Can one small protein satisfy greasy, charged and nearly featureless surfaces at the same time? That is the problem posed by the proteinase inhibitor I42 chagasin domain-containing protein from Geobacter pickeringii, shown here as a sequence that may be one domain of it. The site is mostly loops. It offers aromatic Phe40 and Trp83, greasy Leu43 and Leu53, charged Arg59, Arg85 and Glu86, and a small, flat run from Gly17 to Gly20. Nothing below was measured in a laboratory: the structures and the effects on binding are all computed.

Target sequence: MRLAVGETHRLRLTGRGSAGYGWEMSVTGDGEAVRVTKEFLPLPPTLPTGGPLPPGYSRDEEVVITALAPGTATVRLVQRRAWEREKPPLKELLLGVRVTGRAGGAD

The binder is an 80-residue miniprotein that meets the target with its fourth strand, its helix and the loop between them. This is the first baseline:

Starting binder sequence: QIFQNTIRKKKKGGIKILTLKMIVRKKSKKKLLVTVKILFNGKIVSPYTGILKKSEKSKLREMYKAHKKHLLNLAKVLLN

The predicted pose of the binder on its target:
Amino acid sequence: MRLAVGETHRLRLTGRGSAGYGWEMSVTGDGEAVRVTKEFLPLPPTLPTGGPLPPGYSRDEEVVITALAPGTATVRLVQRRAWEREKPPLKELLLGVRVTGRAGGAD
Amino acid sequence: QIFQNTIRKKKKGGIKILTLKMIVRKKSKKKLLVTVKILFNGKIVSPYTGILKKSEKSKLREMYKAHKKHLLNLAKVLLN
């Protein structure tokens, strides 16, 4: 993906915490080019608060990638159980990020 | 072997209790059966069953930590 300095990209990650899975993130390349944060999403609007959750319900997560400086970085997201590190992750995402200078020259 | 964590919160309208129980039993000569239950006011809301080899018994703490993280995330929803 391509981002100008100051732009963000948001990605929704499906949670499987009920089965012991977590999402892990790492950045390689120009680590100062991006900031990566991960937060749990609130409940979907269709679930009543105070009502029963579906069995095995797990909260989804959102990753926010913020472009900070020109450069190139790779964001790796893996879904795995911490005690199963010898196995391939359940899911793996590799996001190539190219950060360009602020696009504001055309104001 | 039993691992347990309980979160209680007093609210107007009563006490809300969220409990994690992780129970480890012998399944066979070489395998352990791990059962994890999260209960909200006595009702199961997050069942889990898994198998570990006996040679992997050292992984039980990491399993517990992962399910405890799930417990804490549910607590933010159910005890809010």

In each design, swaps are made on the current baseline. Try to guess the result before reading on.

### Serine 46 and histidine 70

What happens when strand 4 takes serine 46 to tyrosine and the helix takes histidine 70 to methionine?

The pair underperforms the baseline in silico, so neither swap is kept. Ser46 makes only marginal contact, whereas Tyr46 hydrogen-bonds to the backbone of target Gly17 and packs there. His70 rests on target Gly17 and Ser18; Met70 turns to target Phe40 instead. The binder shifts, and Glu62 loses target Ala82 while Ala66 loses target Gly20. The new contacts probably don't repay the lost ones.

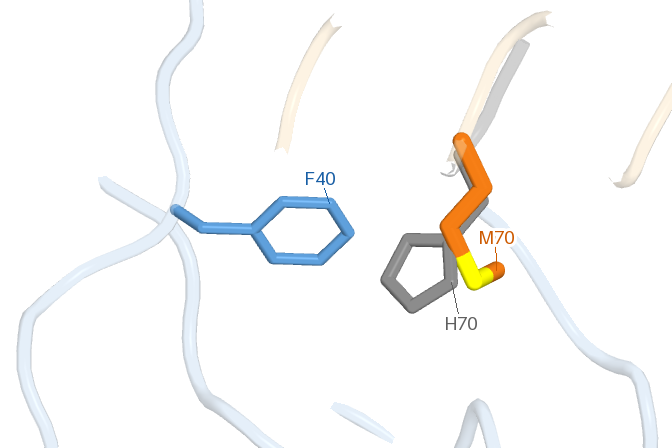
Histidine 70 to methionine near target Phe40, with the old side chain gray, the new one orange and the target blue. Only one of the repeated predictions is pictured each time, with dashes for its possible hydrogen bonds; only those that persist from model to model count as bonds in the text.

### Glutamate 62 and lysine 69

Can the helix take glutamate 62 to lysine together with lysine 69 to histidine?

This design scores far below the baseline, which stays. Glu62 packs on target Ala82 and forms a salt bridge with target Arg85; Lys69 packs on target Phe40. The model no longer places the binder reliably, so new contacts can't be read. One likely factor is charge: Lys62 would put a positive group near positive Arg85.

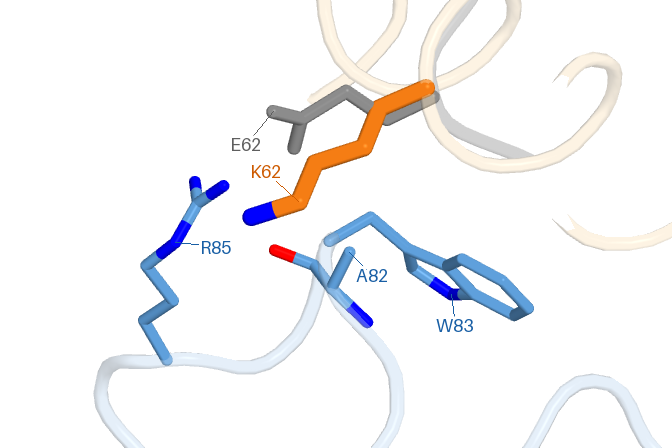
Glutamate 62 to lysine, set on the earlier pose, near target Ala82, Trp83 and Arg85.

### Serine 46 and alanine 66

How does the site respond to serine 46 to aspartate on strand 4 and alanine 66 to glycine on the helix?

The modelled interface deteriorates sharply, and the baseline is unchanged. Ser46 has little contact to lose, but Ala66 packs on target Gly20 and Trp83. Glycine has no side chain to fill that place, which may contribute. With no dependable pose, the two effects can't be separated.

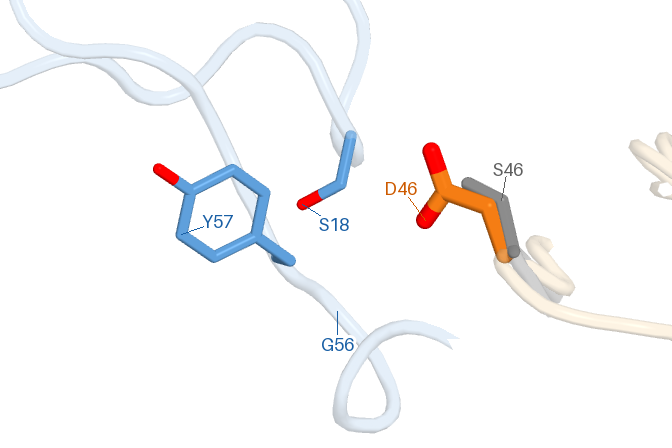
Serine 46 to aspartate near target Ser18, Gly56 and Tyr57.

### Serine 46, tyrosine 48, lysine 59 and leucine 78

What do four swaps do together: serine 46 to asparagine and tyrosine 48 to lysine on strand 4, with lysine 59 to leucine and leucine 78 to isoleucine on the helix?

They are predicted to be strongly harmful, and none is carried forward. Tyr48 packs on target Ala19 and Leu78 on target Leu53. Lys59 does more: it packs on target Trp83, hydrogen-bonds to that residue's backbone and pairs with target Glu86. Uncharged Leu59 can't keep the salt bridge, a plausible part of the loss, though the predicted placement is too uncertain to assign shares.

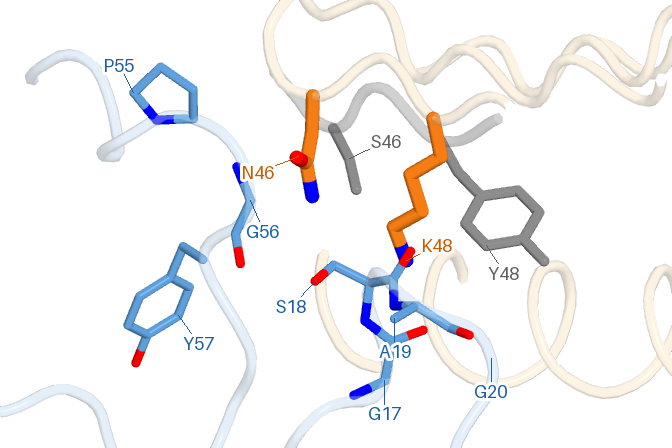
Tyrosine 48 to lysine and serine 46 to asparagine, set on the earlier pose, near target Gly17 to Gly20 and Pro55 to Tyr57.

### Proline 47, glutamate 62, methionine 63 and alanine 66

Does the interface tolerate proline 47 to leucine on strand 4, plus glutamate 62 to aspartate, methionine 63 to tyrosine and alanine 66 to valine on the helix?

In silico it falls far short of the baseline, which remains in place. Pro47 has only slight contact, but Met63 and Ala66 both pack on target Trp83. Tyr63 and Val66 are bulkier, so crowding is a possible cause. Asp62 keeps the negative charge, and nothing here shows whether it helps or hurts.

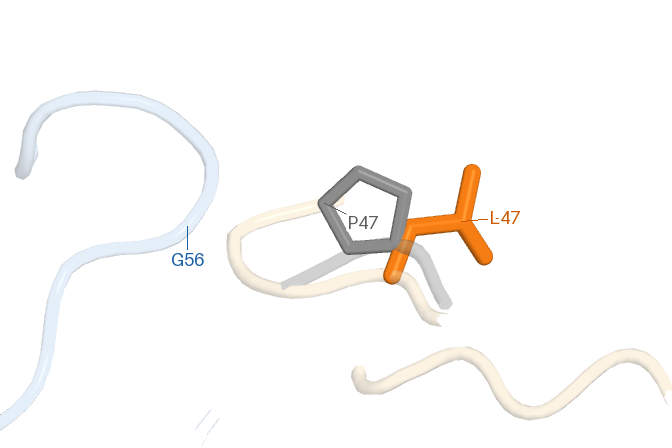
Proline 47 to leucine, set on the earlier pose, near target Gly56.

### Serine 46, glutamate 62, histidine 67 and valine 77

What if serine 46 goes to leucine on strand 4, while the helix takes glutamate 62 to tyrosine, histidine 67 to asparagine and valine 77 to tryptophan?

The design scores far below the baseline and is set aside. Val77 packs on target Leu43 and Arg59, and Glu62 pairs with target Arg85. Tyr62 gives up that negative charge, and Trp77 is much larger than valine; either could matter. The binding position is again unresolved.

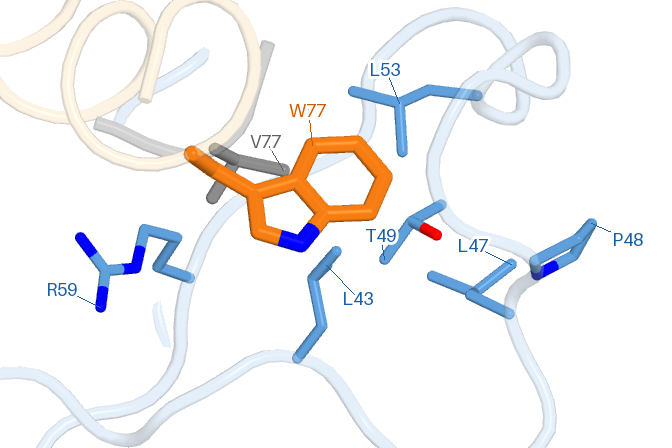
Valine 77 to tryptophan, set on the earlier pose, near target Leu43, Leu47, Pro48, Thr49, Leu53 and Arg59.

### Lysine 10 and lysine 76

What follows from lysine 10 to proline on strand 1 and lysine 76 to glutamate on the helix?

The modelled interface improves greatly, and both swaps enter the new baseline. Position 10 has no lasting target contact before or after. Lys76 only grazes target Arg59, whereas Glu76 forms a salt bridge with it. Replacing a like charge with an opposite one probably helps, although proline 10 was never tested apart.

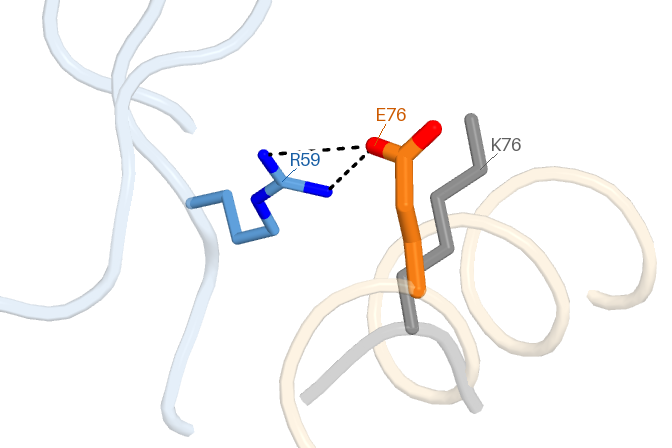
Lysine 76 to glutamate near target Arg59.

### Arginine 8, threonine 19, valine 45 and histidine 70

Can the new baseline take arginine 8 to glutamate on strand 1, threonine 19 to isoleucine on strand 2, valine 45 to serine on strand 4 and histidine 70 to asparagine on the helix?

It scores below the baseline, which holds. The first two positions lie away from the target. Val45 shares a backbone-to-backbone hydrogen bond with target Gly56; Ser45 instead uses its side chain to bond to the backbone of Leu53. His70 packs on target Gly17, Ser18 and Ser58, but smaller Asn70 keeps only Gly17. That reduced coverage may be part of the cost.

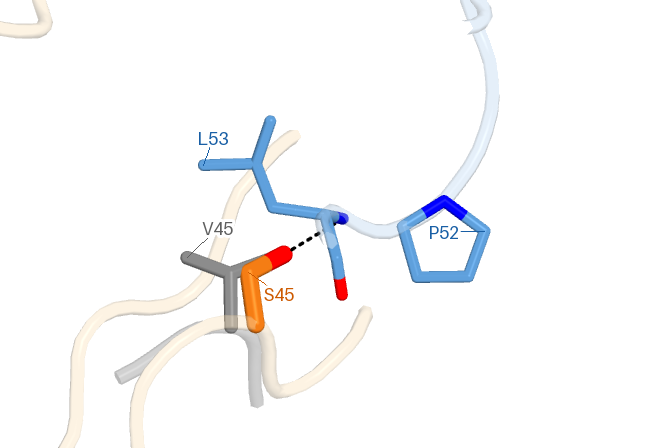
Valine 45 to serine near target Pro52 and Leu53.

### Isoleucine 23, glutamate 62, leucine 71 and valine 77

What is the effect of isoleucine 23 to threonine on strand 2, with glutamate 62 to aspartate, leucine 71 to methionine and valine 77 to isoleucine on the helix?

This design outperforms the baseline in silico, and all four swaps are carried forward. Positions 23 and 71 have no steady target contact. Asp62 packs on target Trp83 rather than Ala82. Val77 touches target Leu43 and Arg59; Ile77 keeps both and adds Leu53 and Tyr57. The slightly larger greasy side chain likely contributes, but the swaps were not separated.

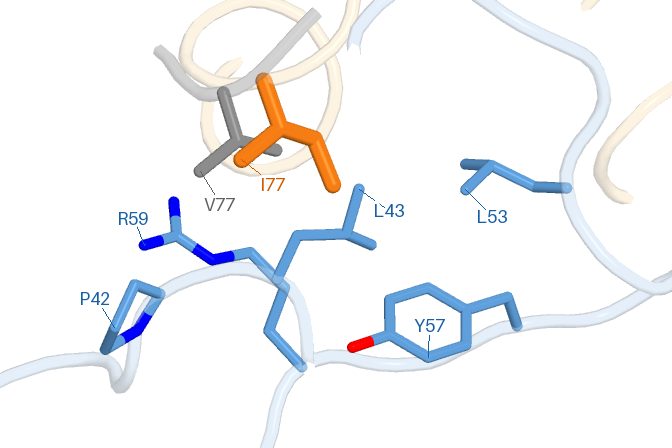
Valine 77 to isoleucine near target Pro42, Leu43, Leu53, Tyr57 and Arg59.

### Phenylalanine 40, histidine 70, leucine 74 and leucine 78

Is more aromatic surface useful? Here leucines 74 and 78 on the helix both go to tryptophan, alongside histidine 70 to threonine and, on strand 3, the binder's phenylalanine 40 to serine.

The combination is predicted to be severely harmful, and the baseline stands. Yet Trp74 packs on target Leu53 and Tyr57, where Leu74 barely reached, and Trp78 still packs on Leu53. Thr70 hydrogen-bonds to the backbone of Gly17 but loses Ser18 and Ser58, and Ile77 loses Leu53. These modest losses don't explain so large a drop.

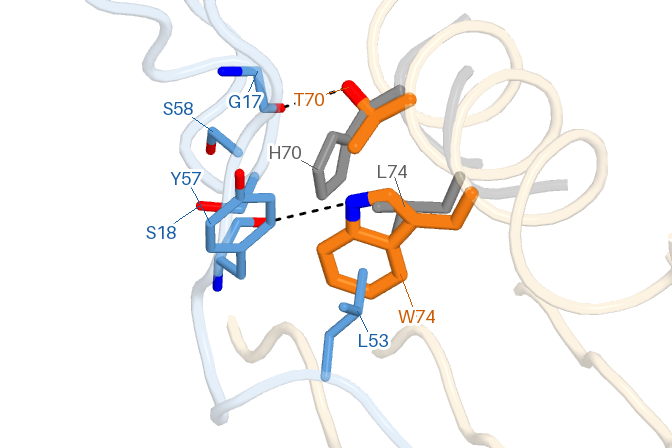
Histidine 70 to threonine and leucine 74 to tryptophan near target Gly17, Ser18, Leu53, Tyr57 and Ser58.

### Aspartate 62, lysine 69, histidine 70 and glutamate 76

How does the helix fare with aspartate 62 to asparagine, lysine 69 to aspartate, histidine 70 to glutamate and glutamate 76 to glycine?

Its modelled interface deteriorates badly, so the baseline is retained. Asp62 packs on target Trp83, Lys69 on Phe40, and His70 on Gly17, Ser18 and Ser58, while Glu76 pairs with Arg59. Gly76 can't supply the charge for that salt bridge, which may account for some of the fall. No trustworthy arrangement emerges to show more.

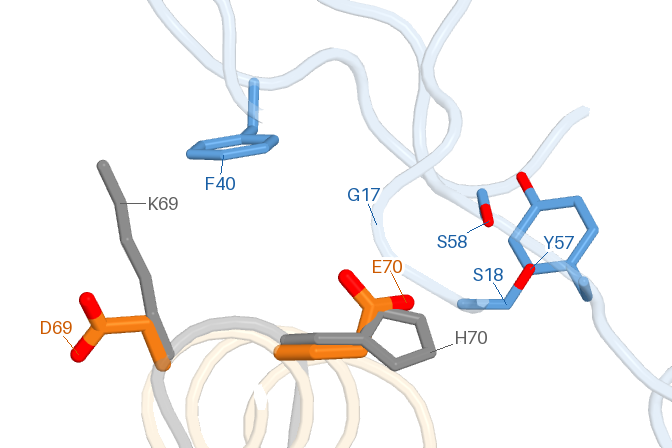
Histidine 70 to glutamate and lysine 69 to aspartate, set on the earlier pose, near target Gly17, Ser18, Phe40, Tyr57 and Ser58.

### Leucine 52, alanine 66, leucine 74 and leucine 78

Would more polar side chains serve? Strand 4 takes leucine 52 to arginine, and the helix takes alanine 66 to serine, leucine 74 to serine and leucine 78 to asparagine.

Far below the baseline is where this one scores, and nothing is kept. Leu78 packs on target Leu53, and Ala66 on Gly20 and Trp83; Leu52 and Leu74 have only light contact. Polar groups suit greasy neighbors poorly, a reasonable partial explanation, but the pose is too doubtful to check it.

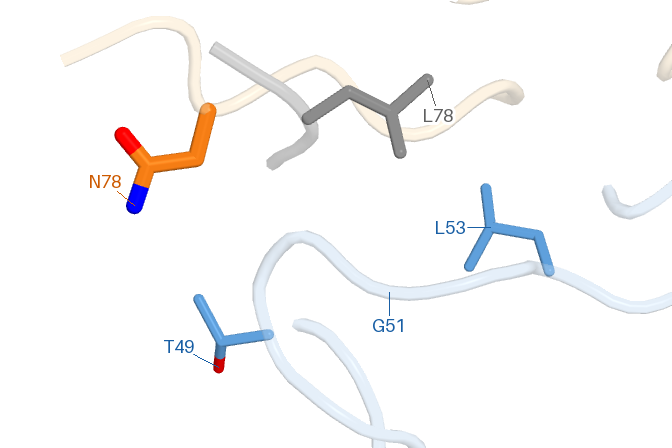
Leucine 78 to asparagine, set on the earlier pose, near target Thr49, Gly51 and Leu53.

### Isoleucine 51 and serine 58

What do isoleucine 51 to valine on strand 4 and serine 58 to lysine at the helix's start change?

Almost nothing: the pair is predicted to be harmless, scoring level with the baseline, which is left as it was. Neither position has a steady target contact before or after, which fits the flat result.

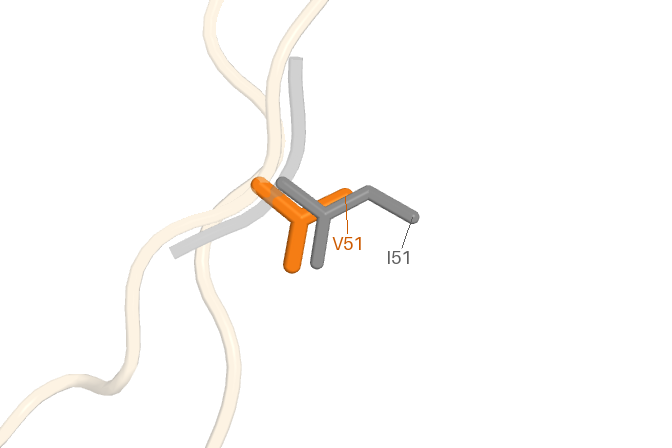
Isoleucine 51 to valine, with no target residue close enough to be drawn.

### Tyrosine 48, glutamate 56, methionine 63 and leucine 78

Can tyrosine 48 to isoleucine on strand 4, glutamate 56 to glutamine in the loop, and methionine 63 to glutamate with leucine 78 to methionine on the helix work together?

They underperform by a wide margin in silico, and the baseline persists. Tyr48 packs on target Ala19, Met63 on Trp83 and Leu78 on Leu53. Glu56 sits near the like charge of target Glu86, so neutral Gln56 might have been expected to ease repulsion. Charged Glu63 beside Trp83 is one possible problem, but the model gives no firm pose to confirm it.

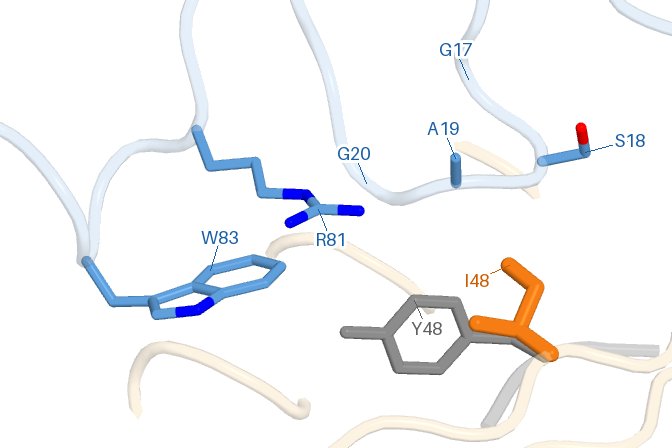
Tyrosine 48 to isoleucine, set on the earlier pose, near target Gly17 to Gly20, Arg81 and Trp83.

### Proline 47, methionine 63, lysine 69 and leucine 74

What if proline 47 goes to leucine on strand 4, and the helix takes methionine 63 to isoleucine, lysine 69 to isoleucine and leucine 74 to alanine?

The result scores below the baseline, which remains. Ile63 still packs on target Trp83 and Ile69 on Phe40, while smaller Ala74 keeps slight contact with Leu53 but loses Tyr57. Elsewhere, Val45 loses its backbone hydrogen bond with target Gly56, and Asn73's backbone loses its hydrogen bond to Arg59. Those polar losses may outweigh the greasy contacts that survive.

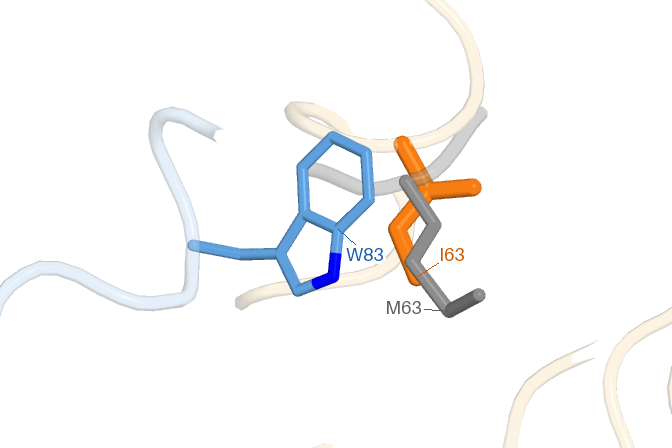
Methionine 63 to isoleucine near target Trp83.

### Glutamate 56 and glutamate 76

Are two acids dispensable? Glutamate 56 goes to alanine in the loop and glutamate 76 to glycine on the helix.

In silico the design underperforms, and both acids stay in the baseline. Ala56 removes a like charge near target Glu86, but Gly76 gives up the salt bridge with target Arg59. Losing that attraction probably costs more than the relief gains, though the swaps were tested only together.

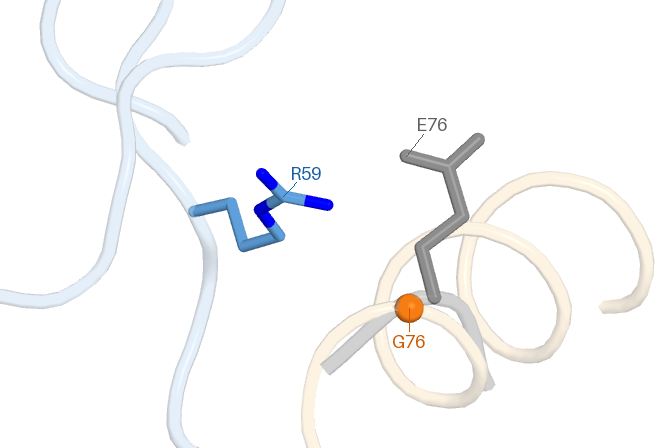
Glutamate 76 to glycine near target Arg59.

### Glutamate 56, lysine 59, leucine 74 and glutamate 76

How does the site receive glutamate 56 to asparagine in the loop, with lysine 59 to glutamate, leucine 74 to glutamine and glutamate 76 to aspartate on the helix?

The four are predicted to be very harmful, so the baseline goes on unchanged. Asp76 keeps the salt bridge with target Arg59, and Gln74 gains a hydrogen bond to the backbone of Tyr57. Glu59 still packs on Trp83 but loses both its hydrogen bond to that residue's backbone and its salt bridge with Glu86. An acid facing an acid is the likeliest liability.

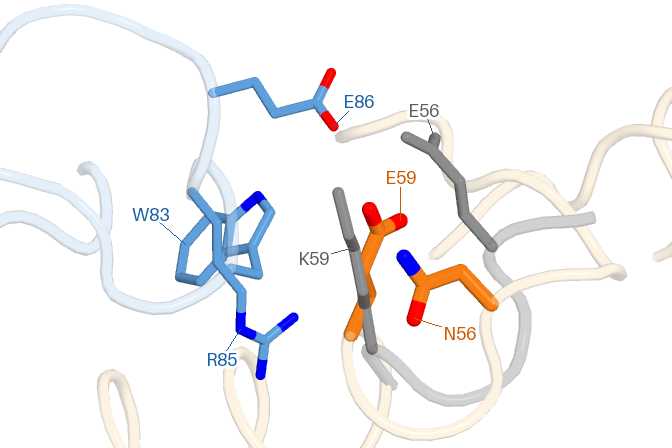
Lysine 59 to glutamate and glutamate 56 to asparagine near target Trp83, Arg85 and Glu86.

### Lysine 16 and leucine 78

What becomes of the interface with lysine 16 to asparagine on strand 2 and leucine 78 to proline on the helix?

It deteriorates in the model, and neither swap is adopted. Position 16 has no steady target contact either way. Leu78 packs on target Leu53, but Pro78 touches nothing steadily, and His67 loses target Ala19. The lost greasy contact probably matters.

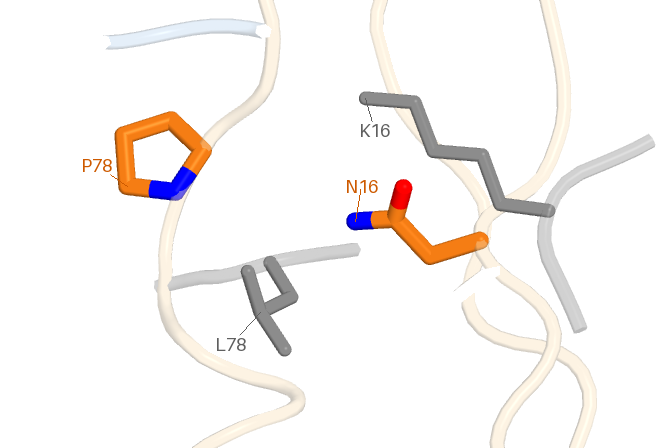
Leucine 78 to proline and lysine 16 to asparagine, with no target residue close enough to be drawn.

### Valine 45 and methionine 63

Do larger aromatic side chains fit when strand 4 takes valine 45 to tyrosine and the helix takes methionine 63 to tryptophan?

This design falls far below the baseline, which is kept. Val45 shares a backbone hydrogen bond with target Gly56, and Met63 packs on Trp83. The added bulk may not fit, but the predicted binding position is too unsure to show which swap matters.

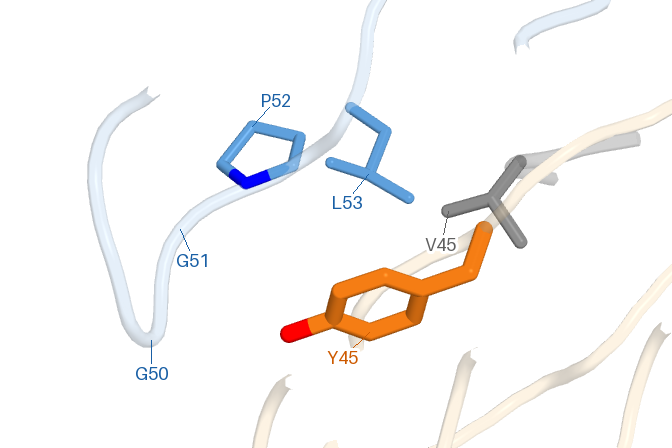
Valine 45 to tyrosine near target Gly50, Gly51, Pro52 and Leu53.

### What this target wants from a binder

The best design overall is the baseline set by the isoleucine 23, glutamate 62, leucine 71 and valine 77 swaps, which also carries proline 10 and glutamate 76. It scores far above the starting binder in silico.

Final binder sequence: QIFQNTIRKPKKGGIKILTLKMTVRKKSKKKLLVTVKILFNGKIVSPYTGILKKSEKSKLRDMYKAHKKHMLNLAEILLN

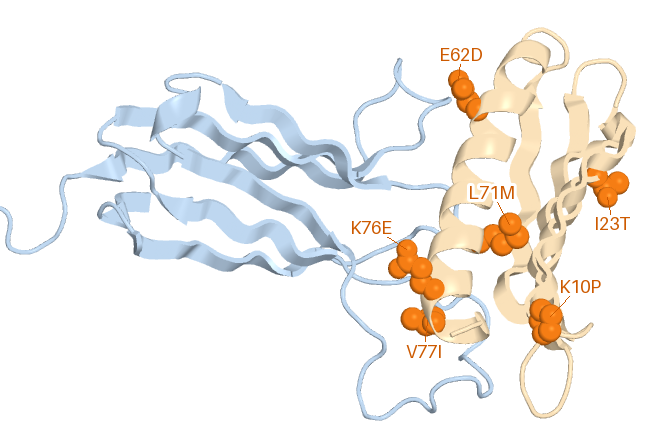
The whole final complex, with the target pale blue, the binder pale orange and the side chains that differ from the start as orange spheres.

The predictions favor matching charges first. Position 76 wants an acid for target Arg59: both designs with glycine there score lower, and aspartate keeps the salt bridge, though its design fails alongside other swaps. Position 59 wants lysine, between Trp83 and Glu86; leucine and glutamate both appear in much weaker designs. At position 62 an acid looks safest near Arg85, since lysine, tyrosine and asparagine all come with large losses.

Greasy contacts need the right size. Isoleucine at 77 spans Leu43, Leu53, Tyr57 and Arg59, while leucine at 78 covers Leu53, and none of its five replacements comes with a gain. Methionine at 63 and small alanine at 66 suit Trp83 better than anything tried in their place, always in combination. Keep tyrosine 48 by Ala19, histidine 70 by Gly17, Ser18 and Ser58, and lysine 69 by Phe40.

Avoid reversed charges, and don't assume that an extra contact or a bigger aromatic brings a better prediction. Most swaps were tested in groups, so these position-by-position lessons remain tentative.